Scientist: The target is the molybdopterin synthase catalytic subunit from Chloracidobacterium.

Target sequence: MIEHLDNGDLVGIVAEPIETQAVVRQLVRECAGAVVTFEGVVRDNLHGRRTRHLDYEAYIPMAVKMLRRVAAEAHVKFPDIDRVALIHRIGRLHVSETSVLVVVTAAHRAVAFDACRFGIDRIKTTVPIWKHEYFEDGDVWVEGVRPSLP

Starting minibinder: SEEEELEEAIRRILRYMTKKEKEKVKRLLKRLLKAIKKGEKKKAEEIKMELVIELKKFEEYAPEAYRIIMKQFAKNTKRAAEIFLRVVEEVLRQ

Here is the predicted structure of the unmutated complex.
Amino acid sequence: MIEHLDNGDLVGIVAEPIETQAVVRQLVRECAGAVVTFEGVVRDNLHGRRTRHLDYEAYIPMAVKMLRRVAAEAHVKFPDIDRVALIHRIGRLHVSETSVLVVVTAAHRAVAFDACRFGIDRIKTTVPIWKHEYFEDGDVWVEGVRPSLP
Amino acid sequence: SEEEELEEAIRRILRYMTKKEKEKVKRLLKRLLKAIKKGEKKKAEEIKMELVIELKKFEEYAPEAYRIIMKQFAKNTKRAAEIFLRVVEEVLRQ
């Protein structure tokens, strides 16, 4: 469900395909001269293995709260932006489907780009949304290596 | 059982933490449980958010463990935190 915040920002966790242009139309006001959009999309491979599909899951109440926080942080850090949309899809996604949408509107392009990058980086580093990748050759999870530890 | 699975996931993710990072997680867990016991719902939610952010840093190293831990915190925060605290304290004593 997409939540409409008091300042016109949009945040949400959705189970349906993200309608990017509908979100943009809803977000843009007459005062905006720039719109910057980032879409994270499902790729056909990871680590040399071909992807069959992805399942995205979330700690939904916490994820929604954190999306609100990221939107608020964006306004504090970039006071010249107008509105922000932060939307993540969950459930089964296939190659080329959009998993995450960040939209920033502003009078001018520089701050819109900066805030959009901030938004996606904060989502990826803080919001409890995770994926389970299903490969054509099997579903085995591969643990990472942290170089500073064994 | 789910609690055994959770404990194993916690041990797995802790392998990727320095002592300092483990101590930070321990402090957050103690603060969270104290706030829950006092019925301080807003404070408990804020501390839980800080803990989730901290654990997110290790998802790239142990994605399955992270998933299991997050699902258990969503299901029963108090019980998940109690188990996590016992395990991190045990690990830090070694």
């Amino acid at each position: 469900m997409i939540e409409h915040l008091d300042n016109g920002d949009l945040v949400g966790i959705v189970a349906e395909p993200i309608e990017t242009q509908a979100v943009v139309r809803q977000l843009v006001r007459e005062c905006a001269g720039a719109v910057v959009t980032f879409e994270g999309v499902v790729r056909d491979n990871l680590h040399g293995r071909r992807t069959r599909h992805l399942d995205y899951e979330a700690y939904i109440p916490m994820a929604v709260k954190m999306l609100r926080r990221v939107a608020a942080e964006a306004h504090v850090k970039f006071p010249d932006i107008d509105r922000v949309a932060l939307i993540h899809r969950i459930g089964r996604l296939h190659v080329s489907e959009t998993s995450v949408l960040v939209v920033v509107t502003a009078a001018h392009r520089a701050v819109a780009f900066d805030a959009c990058r901030f938004g996606i980086d904060r989502i990826k580093t803080t919001v409890p949304i995770w994926k389970h990748e299903y490969f054509e050759d099997g579903d085995v999870w591969v643990e990472g290596v942290r170089p500073s530890l064994p | 059982s789910e609690e055994e699975e959770l404990e194993e996931a916690i041990r797995r993710i802790l392998r990727y933490m320095t002592k300092k990072e483990k101590e930070k997680v321990k402090r957050l867990l103690k603060r969270l449980l104290k706030a829950i016991k006092k019925g301080e719902k807003k404070k408990a939610e804020e501390i839980k958010m800080e803990l989730v952010i901290e654990l997110k840093k290790f998802e790239e190293y142990a994605p399955e463990a992270y998933r299991i831990i997050m699902k258990q915190f969503a299901k029963n925060t108090k019980r998940a935190a109690e188990i996590f605290l016992r395990v991190v304290e045990e690990v830090l004593r070694q």

Colleague: All structures and outcomes here come from prediction rather than measurement.

Scientist: Is E60P, in the binder's third helix, favourable for binding?

Colleague: It is predicted to be neutral, so the starting design remains our baseline. Glutamate and proline alike only graze the target's G144.

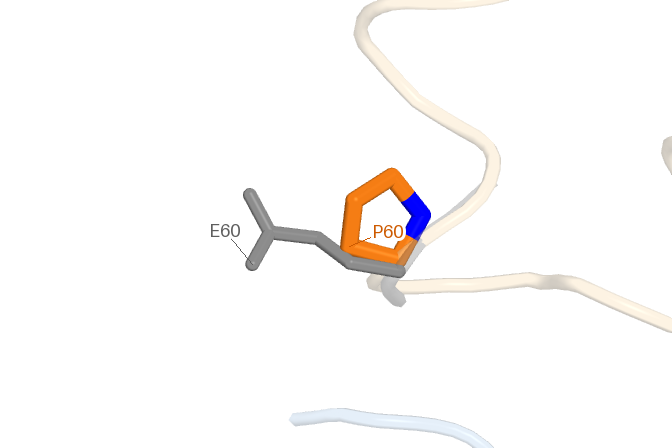
E60P is shown with the old side chain gray and the new one orange; target residues, blue in close-ups, are too distant to appear here. In every panel, a dashed line is a polar contact in that particular model; the text follows the consensus of the predictions, so the two can differ.

Scientist: Would you label Y16A, in the first helix, a gain, a loss or neutral?

Colleague: A predicted gain, and it becomes the baseline. The tyrosine hydrogen-bonds to the target's E143 and the backbone of G144, while its own backbone bonds to R146. Alanine makes no lasting contact in this model, so the contacts don't explain the improvement.

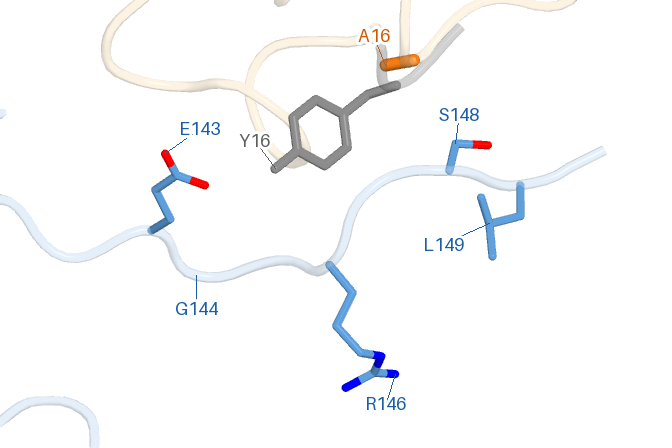
Y16A is shown with target residues E143, G144 and R146.

Scientist: If we swap in A16M/K41E/E59Q/E64R, does the binder hold on any differently?

Colleague: Not in the prediction, and the baseline stays. Binder M16 and R64 make backbone hydrogen bonds to target R146 and E143 respectively, and position 64 still rests against target W141. Binder Q59 bonds to the backbone of target I129, binder R67 gains a salt bridge to target E57, and position 41 stays out of contact. Together, these extra polar contacts bring no net benefit.

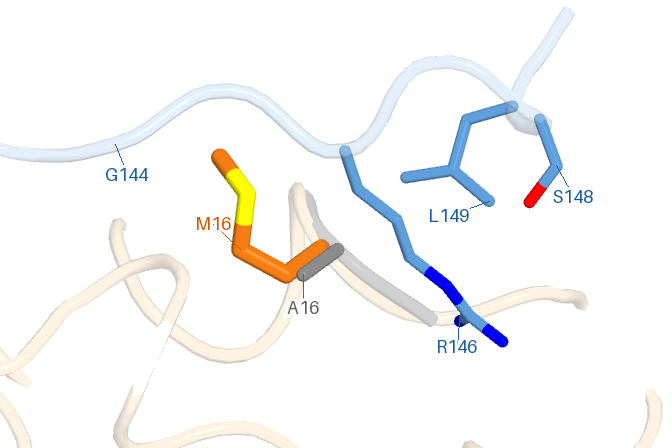
A16M is shown with target residues G144, R146, S148 and L149.

Scientist: Is the binder improved by E45Y/A74V?

Colleague: It appears not; predicted binding worsens. In the third helix, tyrosine gives up E45's salt bridge to target K65, though it still lies against that lysine and adds packing and a hydrogen bond at target M62. In the fourth, valine meets target Y59 as alanine does. Binder M49 also loses target R69. The missing charge pair may matter, but this round doesn't separate the swaps.

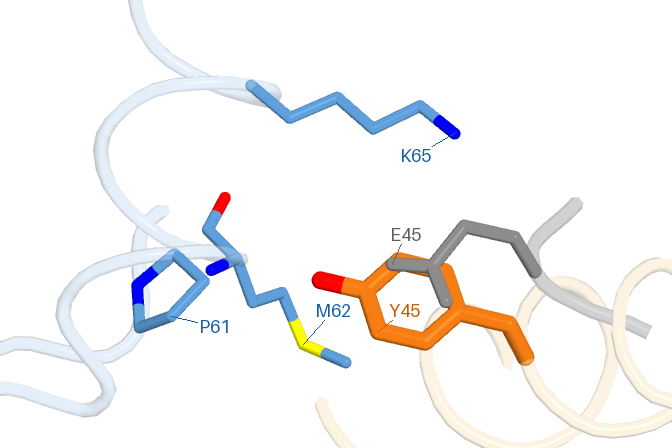
E45Y is shown with target residues P61, M62 and K65.

Scientist: Could you say whether K56S/E60V, both in the third helix, is favourable?

Colleague: It is strongly unfavourable in the prediction. Binder K56 lies along target T125 and T126 and hydrogen-bonds to the backbone of V127 and I129. Serine seems too short to do either job. V60 adds a backbone bond to target G144, but binder M49 and P63 lose their respective contacts with target R69 and W141.

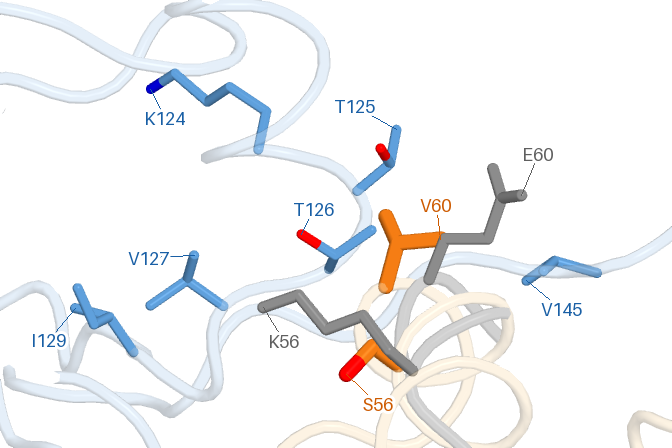
K56S/E60V is shown with target residues T125, T126, V127, I129 and V145.

Scientist: How would you label E60P on the baseline carrying A16?

Colleague: Neutral for predicted binding, so it isn't kept. Proline now makes a backbone hydrogen bond with target G144, which glutamate only brushes, and binder R67 reaches target W141, without an evident advantage.

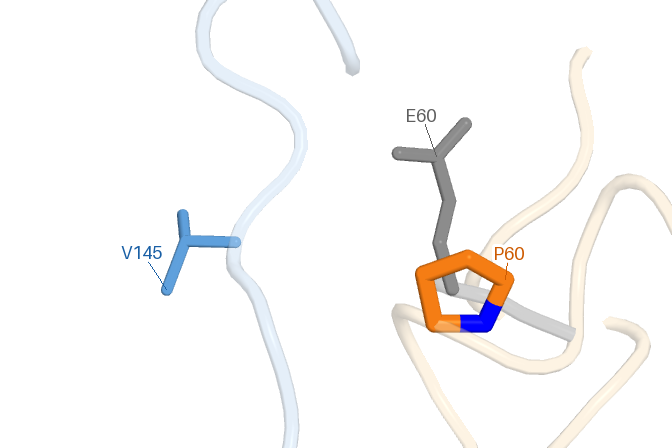
E60P is shown with target residue V145.

Scientist: With F58A, in the third helix, does the binder's hold change?

Colleague: Not really; the modelled hold is about the same, and we keep the baseline. Neither residue touches the target steadily, which may be why the ring is dispensable.

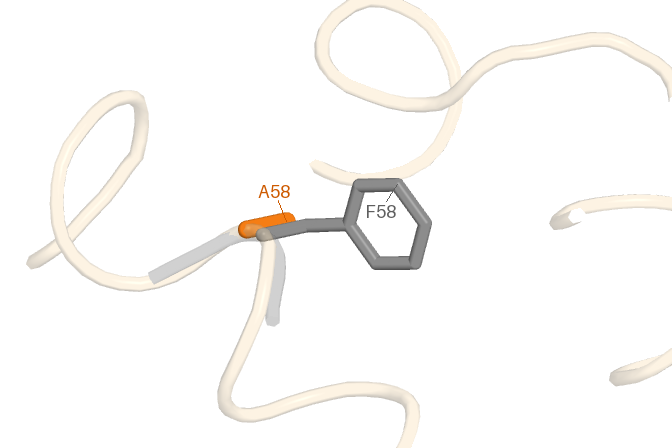
F58A is shown with no target residue near enough to draw.

Scientist: Does R12E/A16F/K48I/E64A improve it?

Colleague: Apparently not; computed binding is worse. Binder F16 gains packing and a backbone bond with target R146, but position 12 loses its salt bridge to target E143, and position 64 leaves target W141. I48 keeps target M62 but loses lysine's packing and hydrogen bond with target Y59, a bond its hydrocarbon side chain cannot make. Binder M49 loses target R69 too. No single swap can take the blame.

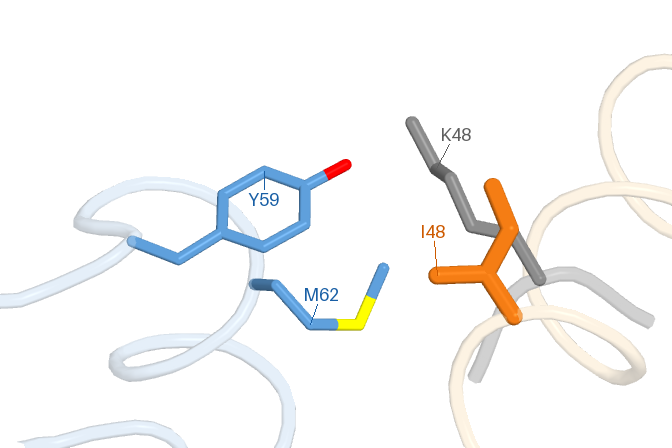
K48I is shown with target residues Y59 and M62.

Scientist: Is R31M/K71L a favourable change?

Colleague: Yes, it is predicted to be favourable, and both swaps join the baseline. In the fourth helix, position 71 trades a salt bridge with target E57 for packing against target W130, whose broad ring suits leucine. Binder R67 takes over the bridge, and binder Y61 gains contact with target G144. Position 31, in the second helix, has no steady contact either way, so leucine is the likelier contributor, though it isn't isolated here.

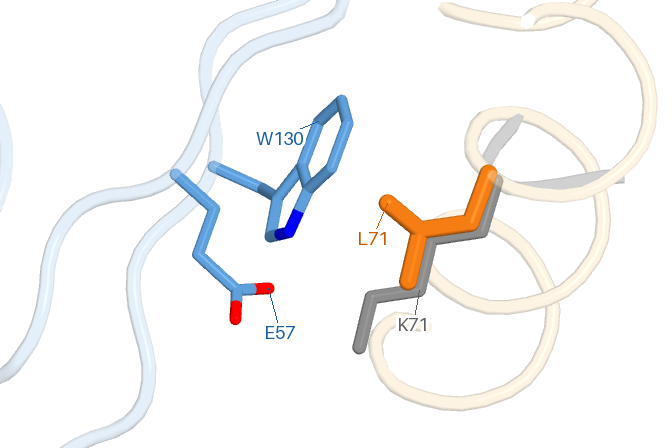
K71L is shown with target residues E57 and W130.

Scientist: Is K56Y a gain, a loss or neutral?

Colleague: A large predicted loss. Tyrosine keeps target T125 and the bond to the backbone of I129, but loses T126 and the bond to V127. As with serine, the inference is that this site needs lysine's flexible reach and an amino group able to serve two backbone carbonyls.

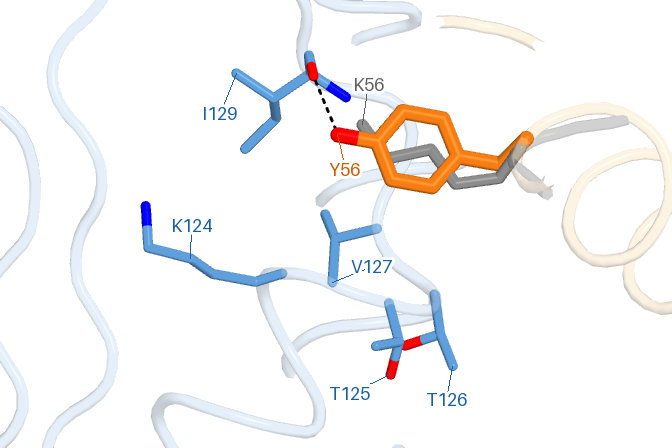
K56Y is shown with target residues T125, T126, V127 and I129.

Scientist: If we swap in E23K/L71K, does it hold on differently?

Colleague: Yes, it is expected to hold less well. Binder position 23 has no steady contact before or after. K71 still touches target W130 and regains target E57, while binder R67 loses its bridge there. The two positive side chains may compete for one partner, although E23K could also contribute.

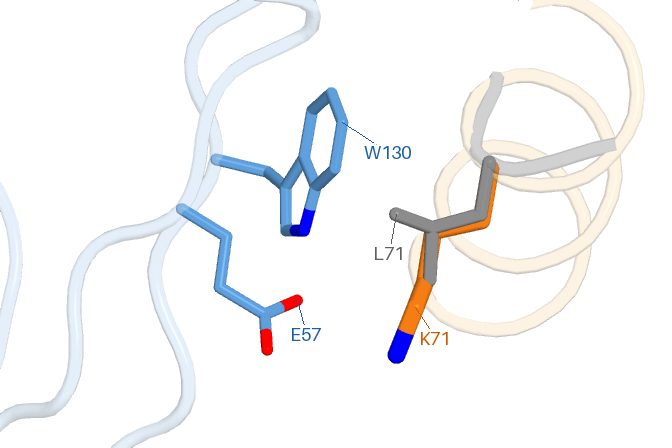
L71K is shown with target residues E57 and W130.

Scientist: Is the current baseline improved by F58A?

Colleague: It appears not; predicted binding hardly changes, so F58 stays. Alanine loses a glancing contact with target R146, and binder E64 comes near the like-charged target E143, with no clear cost.

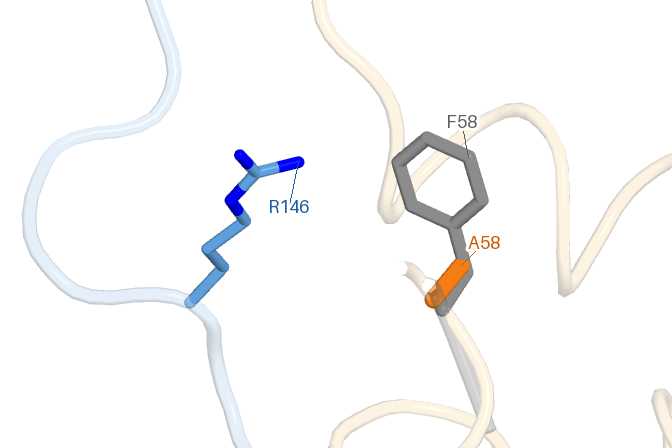
F58A is shown with target residue R146.

Scientist: Would you call E21Y/E45W favourable?

Colleague: No, it is predicted to be far worse. The swaps remove two salt bridges, from binder E21 in the second helix to target R146, and from binder E45 to target K65. Neutral aromatic rings cannot replace those charges. The variant can't be placed reliably on the target, so its new contacts are unknown.

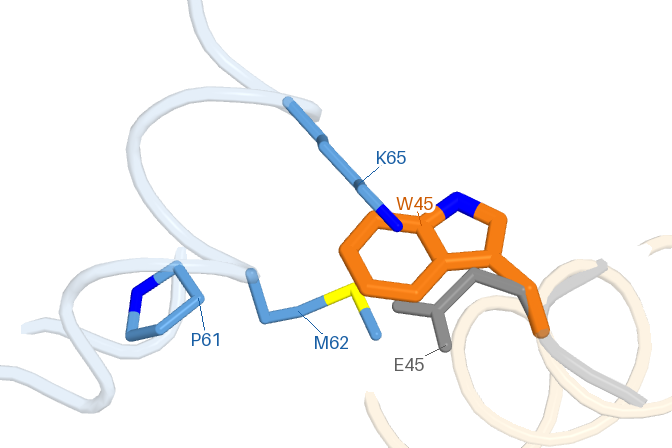
E45W is shown laid onto the earlier design's pose, with target residues P61, M62 and K65.

Scientist: What label does E45M get by itself?

Colleague: A large predicted loss, again with no trustworthy placement. Binder E45 both lies against target K65 and pairs with its charge. Methionine is uncharged, like the tyrosine and tryptophan tried there, which suggests that the negative charge matters.

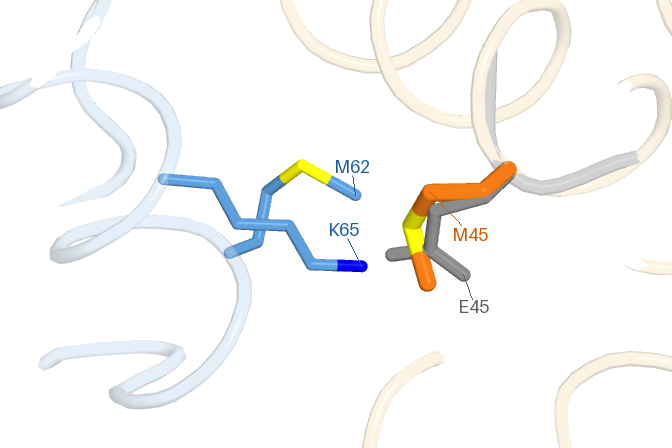
E45M is shown laid onto the earlier design's pose, with target residues M62 and K65.

Scientist: Does L71H alter the binder's hold?

Colleague: Yes, the modelled hold weakens. Histidine keeps contact with target W130 and hydrogen-bonds to target E57, and binder E64 gains a bond to target W141. But binder R67 loses its bridge to E57, as it does with lysine at 71. Leucine may help by leaving that partner free.

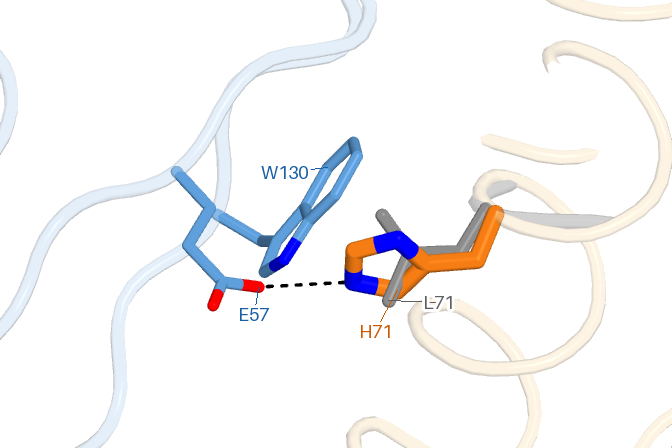
L71H is shown with target residues E57 and W130.

Scientist: Is the binder improved by I13F/A16V/F58A/E60P?

Colleague: It appears so in the prediction, and all four enter the baseline. Binder P60 turns a light touch on target G144 into a backbone hydrogen bond. Position 13 still has no steady contact, 16 keeps the backbone bond to target R146 that alanine makes in the preceding baseline, and 58 only skims R146.

Elsewhere, binder K56, Y66 and R67 gain packing against target V127, P128 and E57 respectively, while binder E45 and L71 lose theirs against target K65 and W130. F58A and E60P are each neutral alone, so the benefit may come from the first-helix swaps or from the combination.

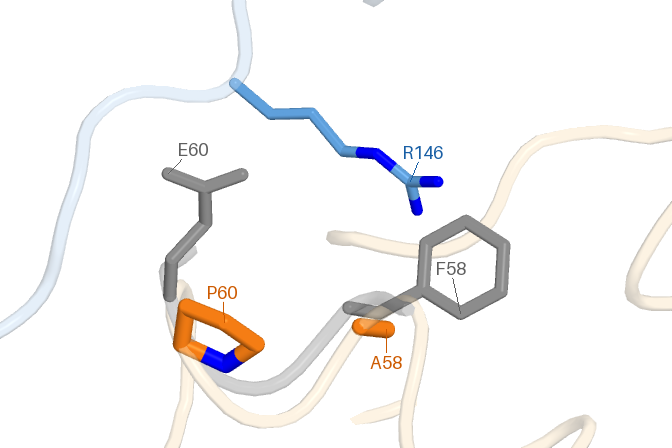
E60P and F58A are shown with target residue R146.

Scientist: Is I53T, in the third helix, favourable?

Colleague: No, predicted binding falls sharply. Isoleucine sits against target M66 and T126. The smaller, polar threonine keeps T126 and hydrogen-bonds to target R69, but loses M66. Binder K56 also loses its packing against target V127, though binder L71 regains target W130. The new bond seems a poor exchange for hydrophobic contact.

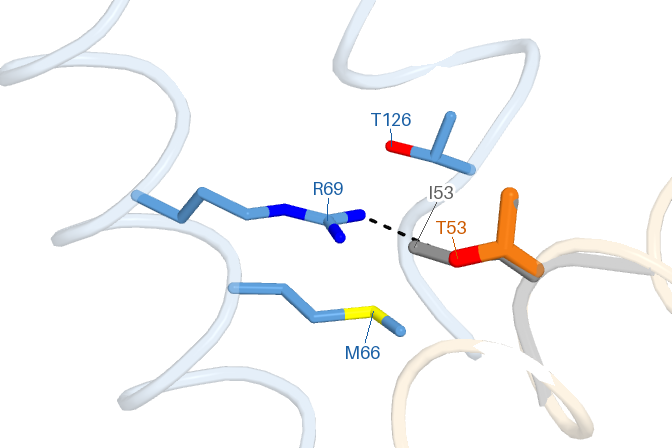
I53T is shown with target residues M66, R69 and T126.

Scientist: Which design comes out best overall?

Colleague: The one carrying I13F/Y16V/R31M/F58A/E60P/K71L relative to the start. Its predicted binding is far better, and its interface is modelled with confidence.

Final sequence: SEEEELEEAIRRFLRVMTKKEKEKVKRLLKMLLKAIKKGEKKKAEEIKMELVIELKKAEPYAPEAYRIIMLQFAKNTKRAAEIFLRVVEEVLRQ

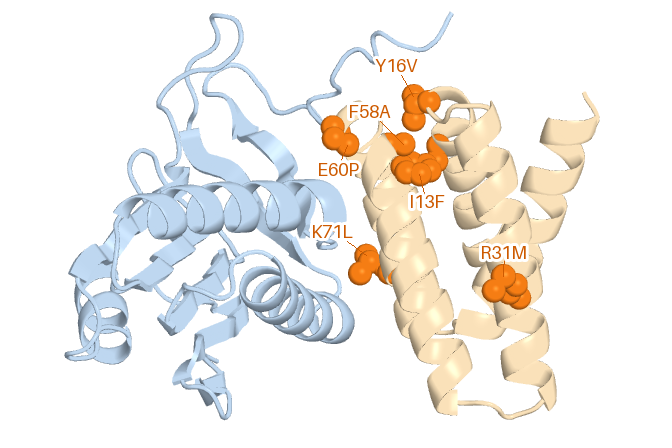
The final complex is shown with the target pale blue, the binder pale orange and side chains that differ from the start as orange spheres.

Scientist: What does this target want from a binder?

Colleague: The predictions favour an interface built on the binder's third and fourth helices. The clearest preferences are glutamate at 45 for target K65, hydrophobic isoleucine at 53 for target M66 and T126, and lysine at 56 for the backbone of target V127 and I129. At 71 they favour leucine, perhaps because it lets binder R67 pair with target E57.

Other contacts aren't tested singly. Binder M49 and V52 give nonpolar cover to target M62 and M66, binder Y66 and M70 lie against target W130, and binder K48 bonds to target Y59. Binder Y61, P63 and E64 meet the target loop from W141 to R146, while binder E21 and E50 pair with target R146 and R69.

The predictions argue against removing the charge at 45, putting a small polar residue at 53, replacing lysine at 56, or placing a rival hydrogen-bond donor at 71. Extra hydrogen bonds alone are no assurance of better predicted binding.